Engineer: How does an antibody grip a surface where acidic and basic side chains sit among exposed backbone and a few hydrophobic residues? That is the problem at this site on bacterial large ribosomal subunit protein uL23.

The target sequence is: MHPLEVLRRPVVTEKSVLMAEEGKYVFQTHPNANKMQIKEAVTQAFEVTVLKVNTLTMPGKRRRSRQRGGWESRSKAWKKAIVTLAPGERIELFESP

The starting antibody Fv is: VH: EVQLVESGGGLIQPGGSLRLSCVVSGFTVSRYNMSWIRQAPGKGLEWVSVIDADGKLAYADSVKGRFTISRDSSQNTLYLQMNSLRAEDTAVYYCARLPSMSSAWGQGTLVTVSS VL: DIQMTQSPSPLSASVGDRVTITCQASQDILTVLNWYQQKPGKAPKLLIHDATRLKAGVPSRFSGSGSGTDFTFTISSLQPEDIATYYCQQLVSRHRTFGGGTKVEIK

Predicted complex (target, then binder):
Amino acid sequence: MHPLEVLRRPVVTEKSVLMAEEGKYVFQTHPNANKMQIKEAVTQAFEVTVLKVNTLTMPGKRRRSRQRGGWESRSKAWKKAIVTLAPGERIELFESP
Amino acid sequence: EVQLVESGGGLIQPGGSLRLSCVVSGFTVSRYNMSWIRQAPGKGLEWVSVIDADGKLAYADSVKGRFTISRDSSQNTLYLQMNSLRAEDTAVYYCARLPSMSSAWGQGTLVTVSS
Amino acid sequence: DIQMTQSPSPLSASVGDRVTITCQASQDILTVLNWYQQKPGKAPKLLIHDATRLKAGVPSRFSGSGSGTDFTFTISSLQPEDIATYYCQQLVSRHRTFGGGTKVEIK
Repeated sequence: MHPLEVLRRPVVTEKSVLMAEEGKYVFQTHPNANKMQIKEAVTQAFEVTVLKVNTLTMPGKRRRSRQRGGWESRSKAWKKAIVTLAPGERIELFESP
Repeated sequence: EVQLVESGGGLIQPGGSLRLSCVVSGFTVSRYNMSWIRQAPGKGLEWVSVIDADGKLAYADSVKGRFTISRDSSQNTLYLQMNSLRAEDTAVYYCARLPSMSSAWGQGTLVTVSS
Repeated sequence: DIQMTQSPSPLSASVGDRVTITCQASQDILTVLNWYQQKPGKAPKLLIHDATRLKAGVPSRFSGSGSGTDFTFTISSLQPEDIATYYCQQLVSRHRTFGGGTKVEIK
């Protein structure tokens, strides 16, 4: 899997913003990406030292139209990754002036 | 392009002081962990000090209390203030940005501490 | 501080030989280890990061392996231009300590 296909977007919630203060960053990644691919992609994209990656595979949500026309659709599975950086390293997810 | 240029080395007597400078370009000095690393003639690399992106400092035991690392974001420059210099501080001093894959080093500046 | 122990030092080998250098950490550093090459009068040059990953432009005869406390750096076929001193460095902690170095010489 090409490194540019691994990281999809940062996950920004109240909890994930607090985790960033502890050097932990949350991303949505390709569901087929493994921990090593995620580690490499973060390292290359942000030029940081990654200590570890924890992942959670998230199932897709069922859509409301699941019974219409006998169809049921499900959004694609995605992967949540929590990336822990070496002490004192940061990722700037939102550019400030 | 990433560049780091050290200066301020020279010959100094024991007990003297020197201030090393490292002017960086191609990145912002305050966004990275910046280190000083030294190498005595014919010897290996020795980590000396770091200032991280959060401004937290650390020093090797051999220099603690005598050396002070600092930076000036407006001049994009890293500093090492060296006080109470000893003969064993004689080395080439390197300024380095040390993220995992994108480490970058300066050319080094020689500090000689001799009577 | 995390102590990094390199061996052998020095190392003599012939052109074409497989060269193996080891680095042992005093505690678990995961895979967060760099290998550097330093030629006389020059600043160190990064060859391998994260224990196994070659930096772009580094010849494929260089490789790294290991995790935890035991790491290995290998030159599959030594070339004359590979004469240098090689260092490992851990980056797990703020005190980013180096191994003692391995000077590789031609017999």

Analyst: The heavy chain mainly meets target loops around Glu47 and Gly88, while the light chain reaches the target's helical Lys39 and Glu40 and its strand residue Leu51. Numbering is sequential along each chain. Every structure and change in binding here is computed, with no measurement to confirm it.

Engineer: Does the first step, heavy R31E/light R94H, make the association less stable?

Analyst: Yes, it is predicted to be far less stable, so the starting design remains the incumbent. Heavy Arg31 grazes target Glu92 and Glu95, and light Arg94 grazes target Pro87 and Gly88. The variant cannot be placed reliably. A new acid facing two glutamates suggests repulsion, though either mutation could contribute.

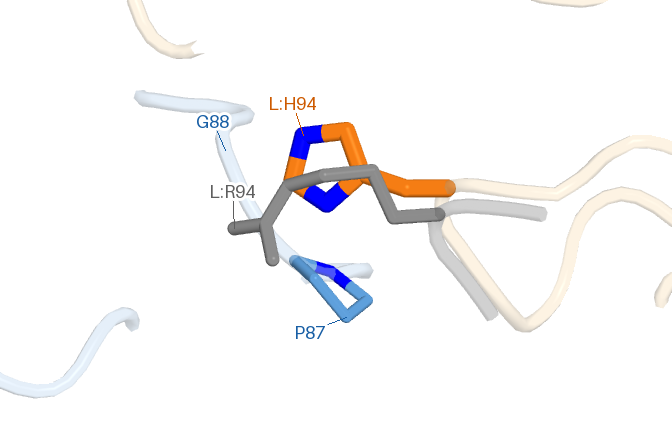
Light R94H near target Pro87 and Gly88, with the old side chain gray, the new one orange and target residues blue. These views use one predicted model apiece and draw its polar contacts as dashes; a bond that most other predictions lack is treated as absent in the text.

Engineer: After heavy D54E/light R96I, how well does the antibody bind?

Analyst: Probably about as well as before, by prediction, and the incumbent stays. Heavy Asp54 loses its salt bridge to target Arg90, and light Arg96 its bridge to target Glu89. Heavy Tyr32's hydrogen bond to target Glu47 also goes, while light Arg94 settles against target Pro87. Those bridges may contribute little, or the new packing may compensate.

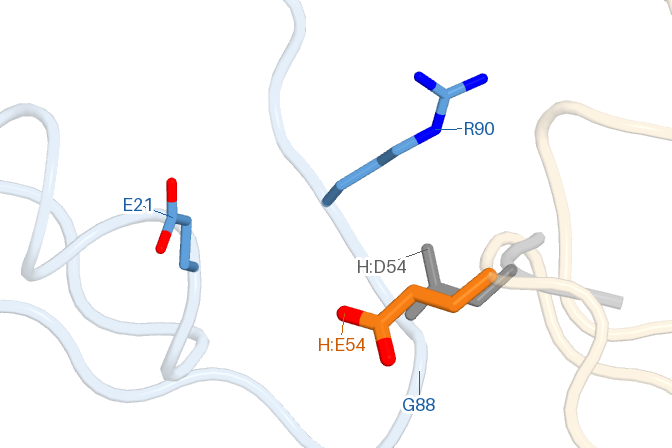
Heavy D54E with target Glu21, Gly88 and Arg90.

Engineer: Describe the binding consequence of heavy N33D.

Analyst: Decline, predicted to be steep. Heavy Asn33 in CDR-H1 hydrogen-bonds to the backbone of target Pro87, whereas the variant has no dependable bound arrangement. Aspartate is similar in size but cannot donate a hydrogen bond, and its charge probably suits this backbone poorly.

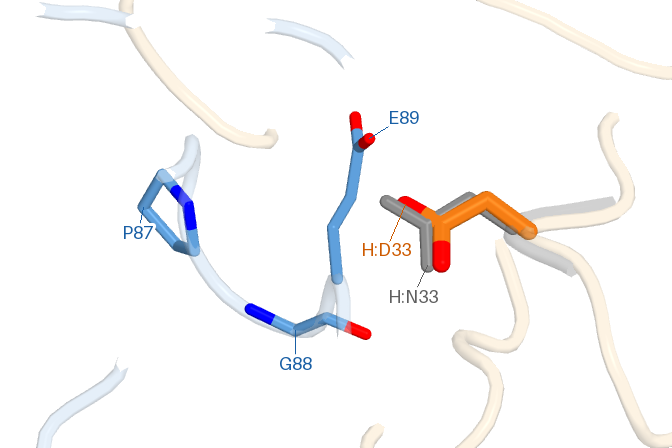
Heavy N33D, laid onto the earlier design's pose, with target Pro87, Gly88 and Glu89.

Engineer: Hypothetically, would light L30P/R53F make binding worse or better?

Analyst: Neither, as modelled, so the pair is not kept. Light Pro30 gives up leucine's contact with target Leu51. Light Phe53 trades arginine's salt bridge to target Glu40 for packing against that residue and target Met36. The gains and losses may cancel.

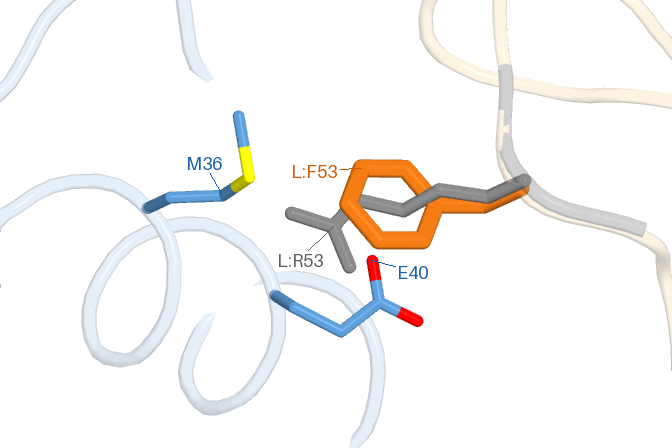
Light R53F with target Met36 and Glu40.

Engineer: Does heavy R31D alone destabilize the association?

Analyst: Yes, predicted stability falls. Arginine's glancing contact with target Glu92 and Glu95 gives way to an uncertain placement of the antibody. With only one mutation involved, this is more direct evidence that an acid is unwelcome near those glutamates.

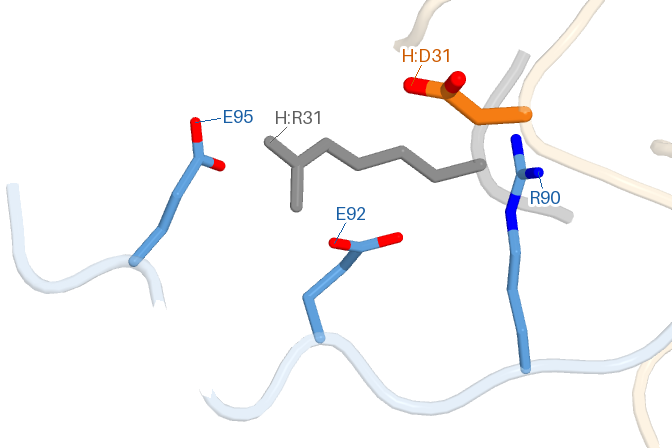
Heavy R31D with target Arg90, Glu92 and Glu95.

Engineer: How well does it bind after heavy N33K?

Analyst: Less well, the prediction says, and no trustworthy complex emerges. Lysine can donate hydrogen bonds, but it is long and charged. Since aspartate also loses, the backbone at target Pro87 seems to prefer asparagine's short, neutral amide.

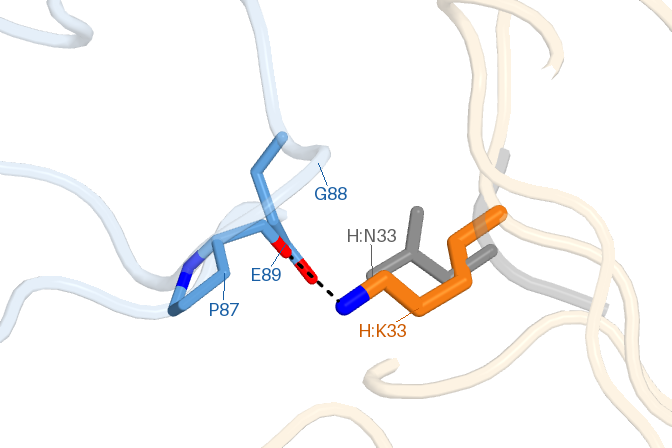
Heavy N33K with target Pro87, Gly88 and Glu89.

Engineer: What follows from light T31I?

Analyst: Decline, and a large one in the predictions. Light Thr31 in CDR-L1 hydrogen-bonds to target Lys39; with isoleucine, the binding geometry is unresolved. Replacing a hydroxyl with extra hydrocarbon may crowd the lysine or deprive its charge of polar surroundings.

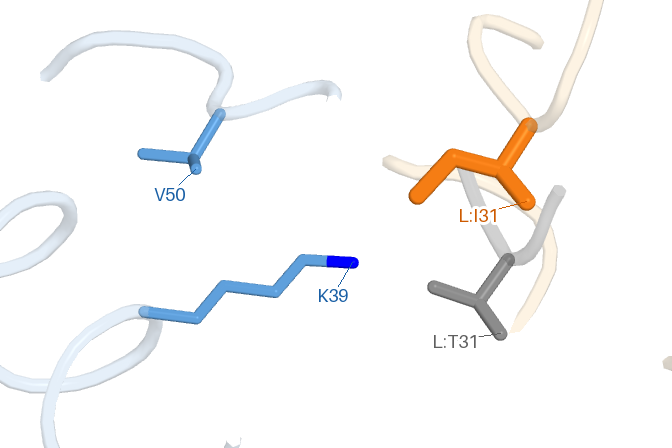
Light T31I with target Lys39 and Val50.

Engineer: Would heavy R31K make it a worse binder or a better one?

Analyst: Neither, by computation, so arginine stays. Lysine still brushes target Glu92, though no longer Glu95. Set beside the acidic replacements, this suggests that positive charge matters more here than the exact shape carrying it.

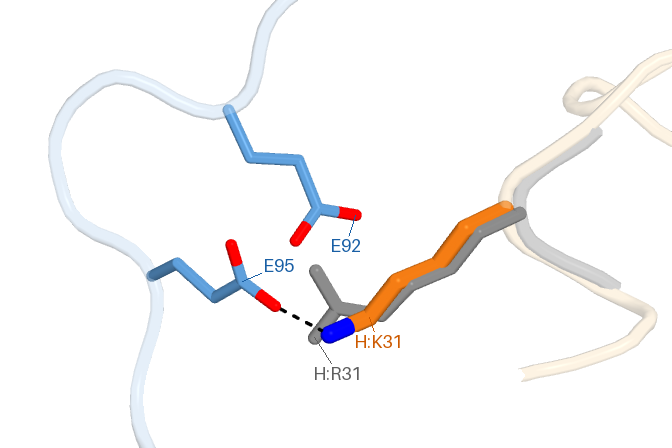
Heavy R31K with target Glu92 and Glu95.

Engineer: Is the association less stable with heavy A53L/light D50W?

Analyst: Yes, it is expected to be much less stable. Heavy Ala53 shares a backbone hydrogen bond with target Gly88, and light Asp50 lies against target Lys39 in a salt bridge. The variant's contacts cannot be read reliably. Added bulk at either position, or the missing charge, could be responsible.

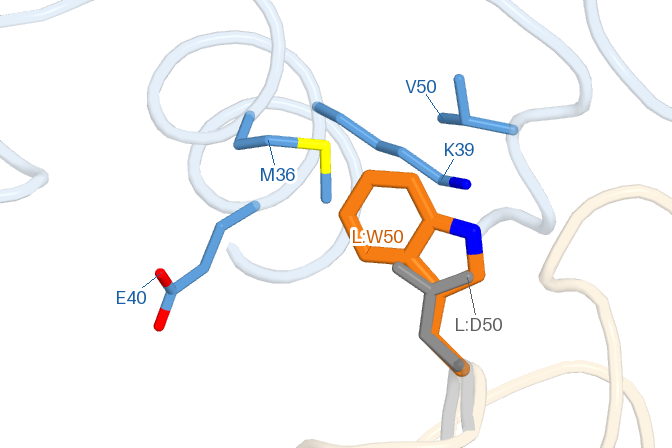
Light D50W, laid onto the earlier design's pose, with target Met36, Lys39, Glu40 and Val50.

Engineer: After light T31S/R53K, how well does it bind?

Analyst: Better than before, by prediction, and this becomes the incumbent. Light Lys53 keeps the salt bridge to target Glu40 and adds packing against it. Light Ser31 only skims target Lys39, without threonine's hydrogen bond, and heavy Tyr32 loses its bond to target Glu47. Neither mutation can take sole credit. Still, the threonine bond looks dispensable, so isoleucine's trouble may be its bulk or greasiness.

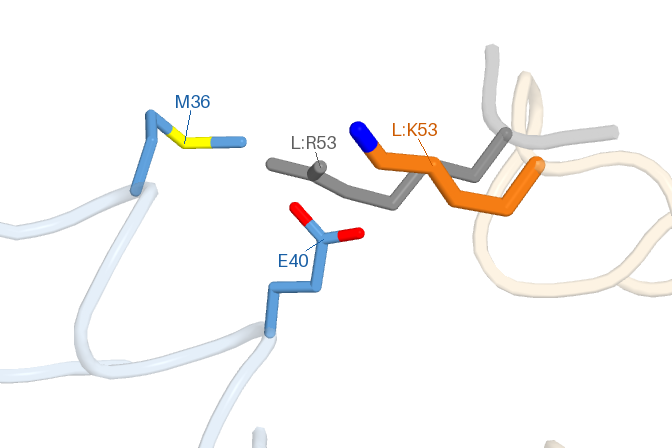
Light R53K with target Met36 and Glu40.

Engineer: Give me a verdict on heavy P99V on that background.

Analyst: Improvement, as predicted binding goes, and it is carried forward. Both residues at this CDR-H3 position lightly touch target Glu47, Thr49 and Glu89. The difference appears at heavy Tyr32, which regains its hydrogen bond to target Glu47 and also rests against it. Removing proline's backbone constraint may let the neighboring loops seat better.

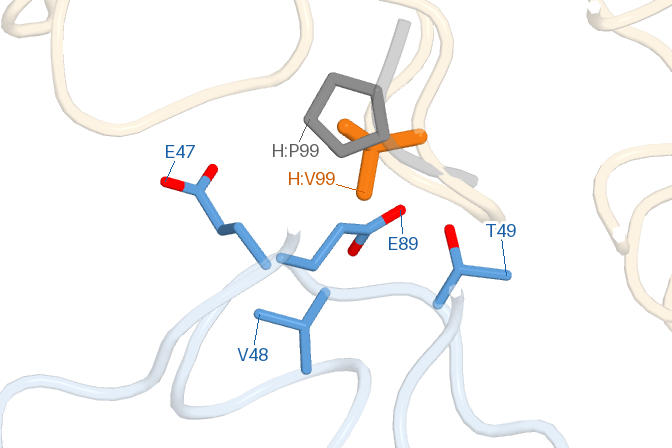
Heavy P99V with target Glu47, Val48, Thr49 and Glu89.

Engineer: Would heavy S100Q/light D50R leave binding worse or better?

Analyst: Far worse, as computed, so the incumbent holds. Heavy Ser100 sits against target Thr49 with a backbone hydrogen bond, and light Asp50 pairs with target Lys39. The variant finds no convincing placement. Arginine could repel that lysine, and glutamine could crowd the threonine, but this step cannot separate them.

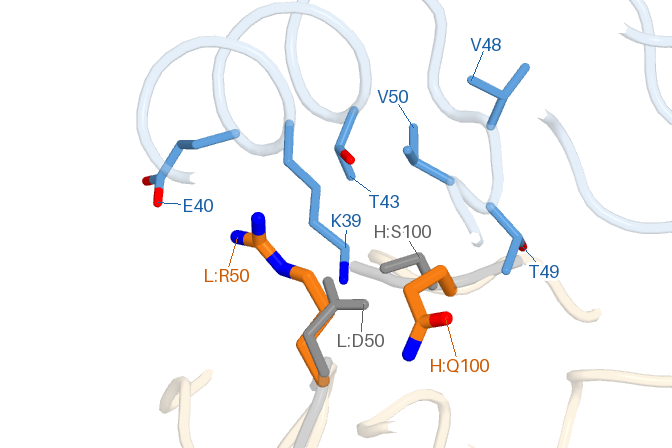
Heavy S100Q/light D50R with target Lys39, Glu40, Thr43, Val48, Thr49 and Val50.

Engineer: Does heavy M101A/light R96Y make the association less stable?

Analyst: No, it is predicted to become more stable, and both mutations join the incumbent. Heavy Ala101 retains only a trace of methionine's packing on target Thr43 and Gln44. Light Tyr96 loses arginine's bridge to target Glu89 and finds no lasting partner. Heavy Asn33 gains packing on target Gly88, but the contacts alone do not explain the improvement.

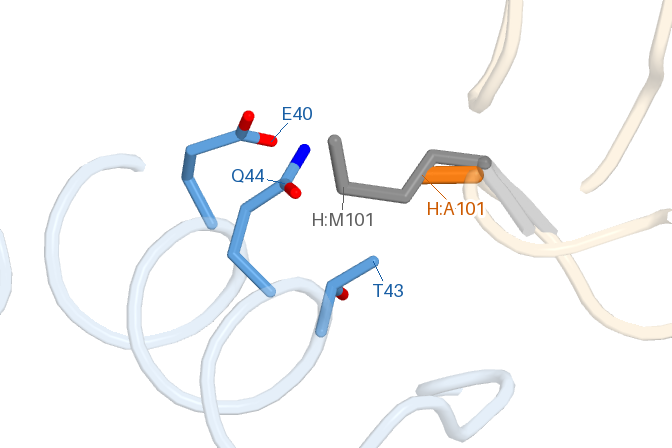
Heavy M101A with target Glu40, Thr43 and Gln44.

Engineer: How well does it bind after heavy D54Q?

Analyst: About as well as before, in the model, so aspartate stays. Glutamine gives up the salt bridge to target Arg90 and merely brushes target Gly88 and Glu89. As with glutamate earlier, the bridge seems expendable, perhaps because water competes for those charges.

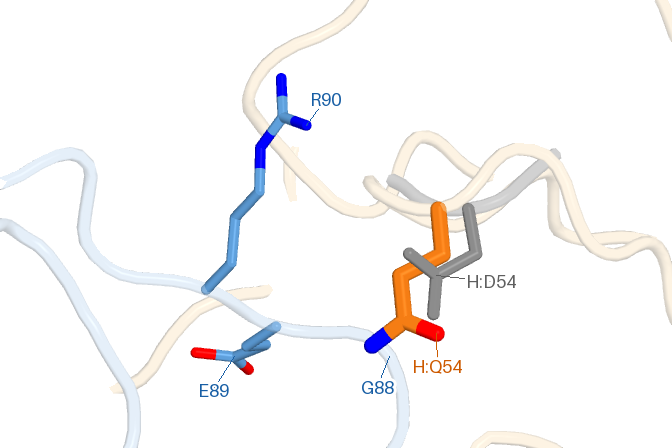
Heavy D54Q with target Gly88, Glu89 and Arg90.

Engineer: Sum up heavy Y32I/V99P.

Analyst: Decline, computed to be severe. Heavy Ile32 loses tyrosine's hydrogen bond and packing with target Glu47. Heavy Val99 by now rests on target Val48, while the restored proline only grazes target Glu47. Heavy Asn33 lets go of target Pro87 and Gly88, heavy Ser100 loses packing on target Thr49, and heavy Arg31 approaches the like charge of target Arg90. The loops appear to shift together, and because an earlier gain is reversed, tyrosine's share is uncertain.

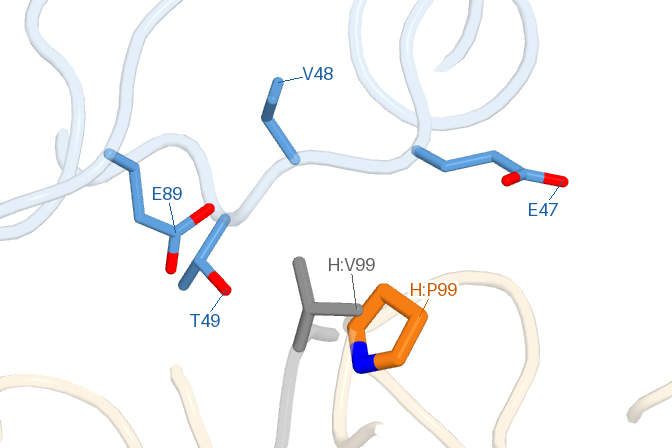
Heavy V99P with target Glu47, Val48, Thr49 and Glu89.

Engineer: Hypothetically, is binding worse or better with heavy R31A/L98R?

Analyst: Much worse, by prediction. Heavy Arg31 lies against target Glu92 in the incumbent, and alanine loses that contact. Heavy Arg98 skims target Glu89, as leucine does, and also Thr49, without forming a salt bridge. Packing on target Glu47 passes from heavy Ser102 to heavy Val99. Light Asp50 escapes the like charge of target Glu40, but the lost arginine or the poorly partnered new one may outweigh that relief.

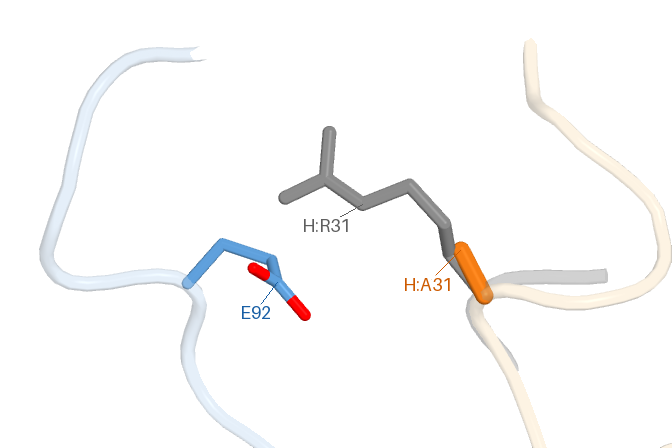
Heavy R31A with target Glu92.

Engineer: Which design comes out best overall?

Analyst: The one carrying heavy P99V/M101A and light T31S/R53K/R96Y. It is predicted to bind far better than the start, and its interface is modelled with confidence.

Its sequence is: VH: EVQLVESGGGLIQPGGSLRLSCVVSGFTVSRYNMSWIRQAPGKGLEWVSVIDADGKLAYADSVKGRFTISRDSSQNTLYLQMNSLRAEDTAVYYCARLVSASSAWGQGTLVTVSS VL: DIQMTQSPSPLSASVGDRVTITCQASQDILSVLNWYQQKPGKAPKLLIHDATKLKAGVPSRFSGSGSGTDFTFTISSLQPEDIATYYCQQLVSRHYTFGGGTKVEIK

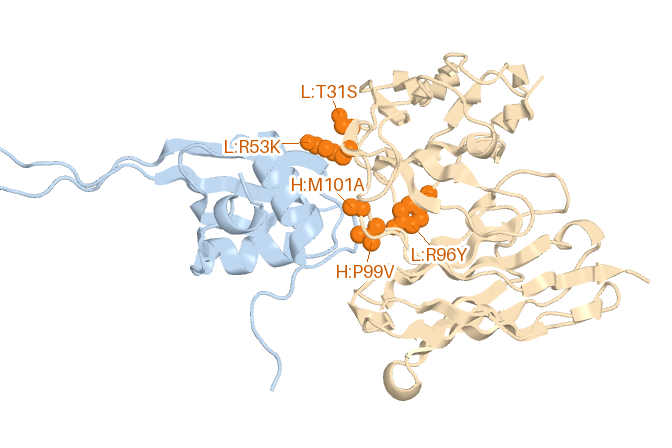
The whole final complex, with the target pale blue, the binder pale orange and side chains that differ from the start as orange spheres.

Engineer: What does this target want from a binder?

Analyst: The predictions favor a short, neutral amide at heavy 33 against target Pro87 and Gly88, a positive side chain at heavy 31 near target Glu92, and valine over proline at heavy 99. In the favored complex, heavy Tyr32 and Arg97 hold target Glu47, while small heavy Ala53 and Ser100 make backbone hydrogen bonds at target Gly88 and Thr49. Light Asp50 pairs with target Lys39, a small polar residue suits light 31 nearby, and hydrophobic light Leu30, Val32 and Val92 cover target Leu51.

The predictions disfavor acids at heavy 31, either charge at heavy 33 and isoleucine at light 31. On evidence from paired mutations only, they also caution against replacing heavy Tyr32 or light Asp50, enlarging heavy 53 or 100, or putting arginine at heavy 98. The salt bridges to target Glu89 and Arg90 appear negotiable, so the predictions favor protecting the close fit of the loops over keeping every charge pair.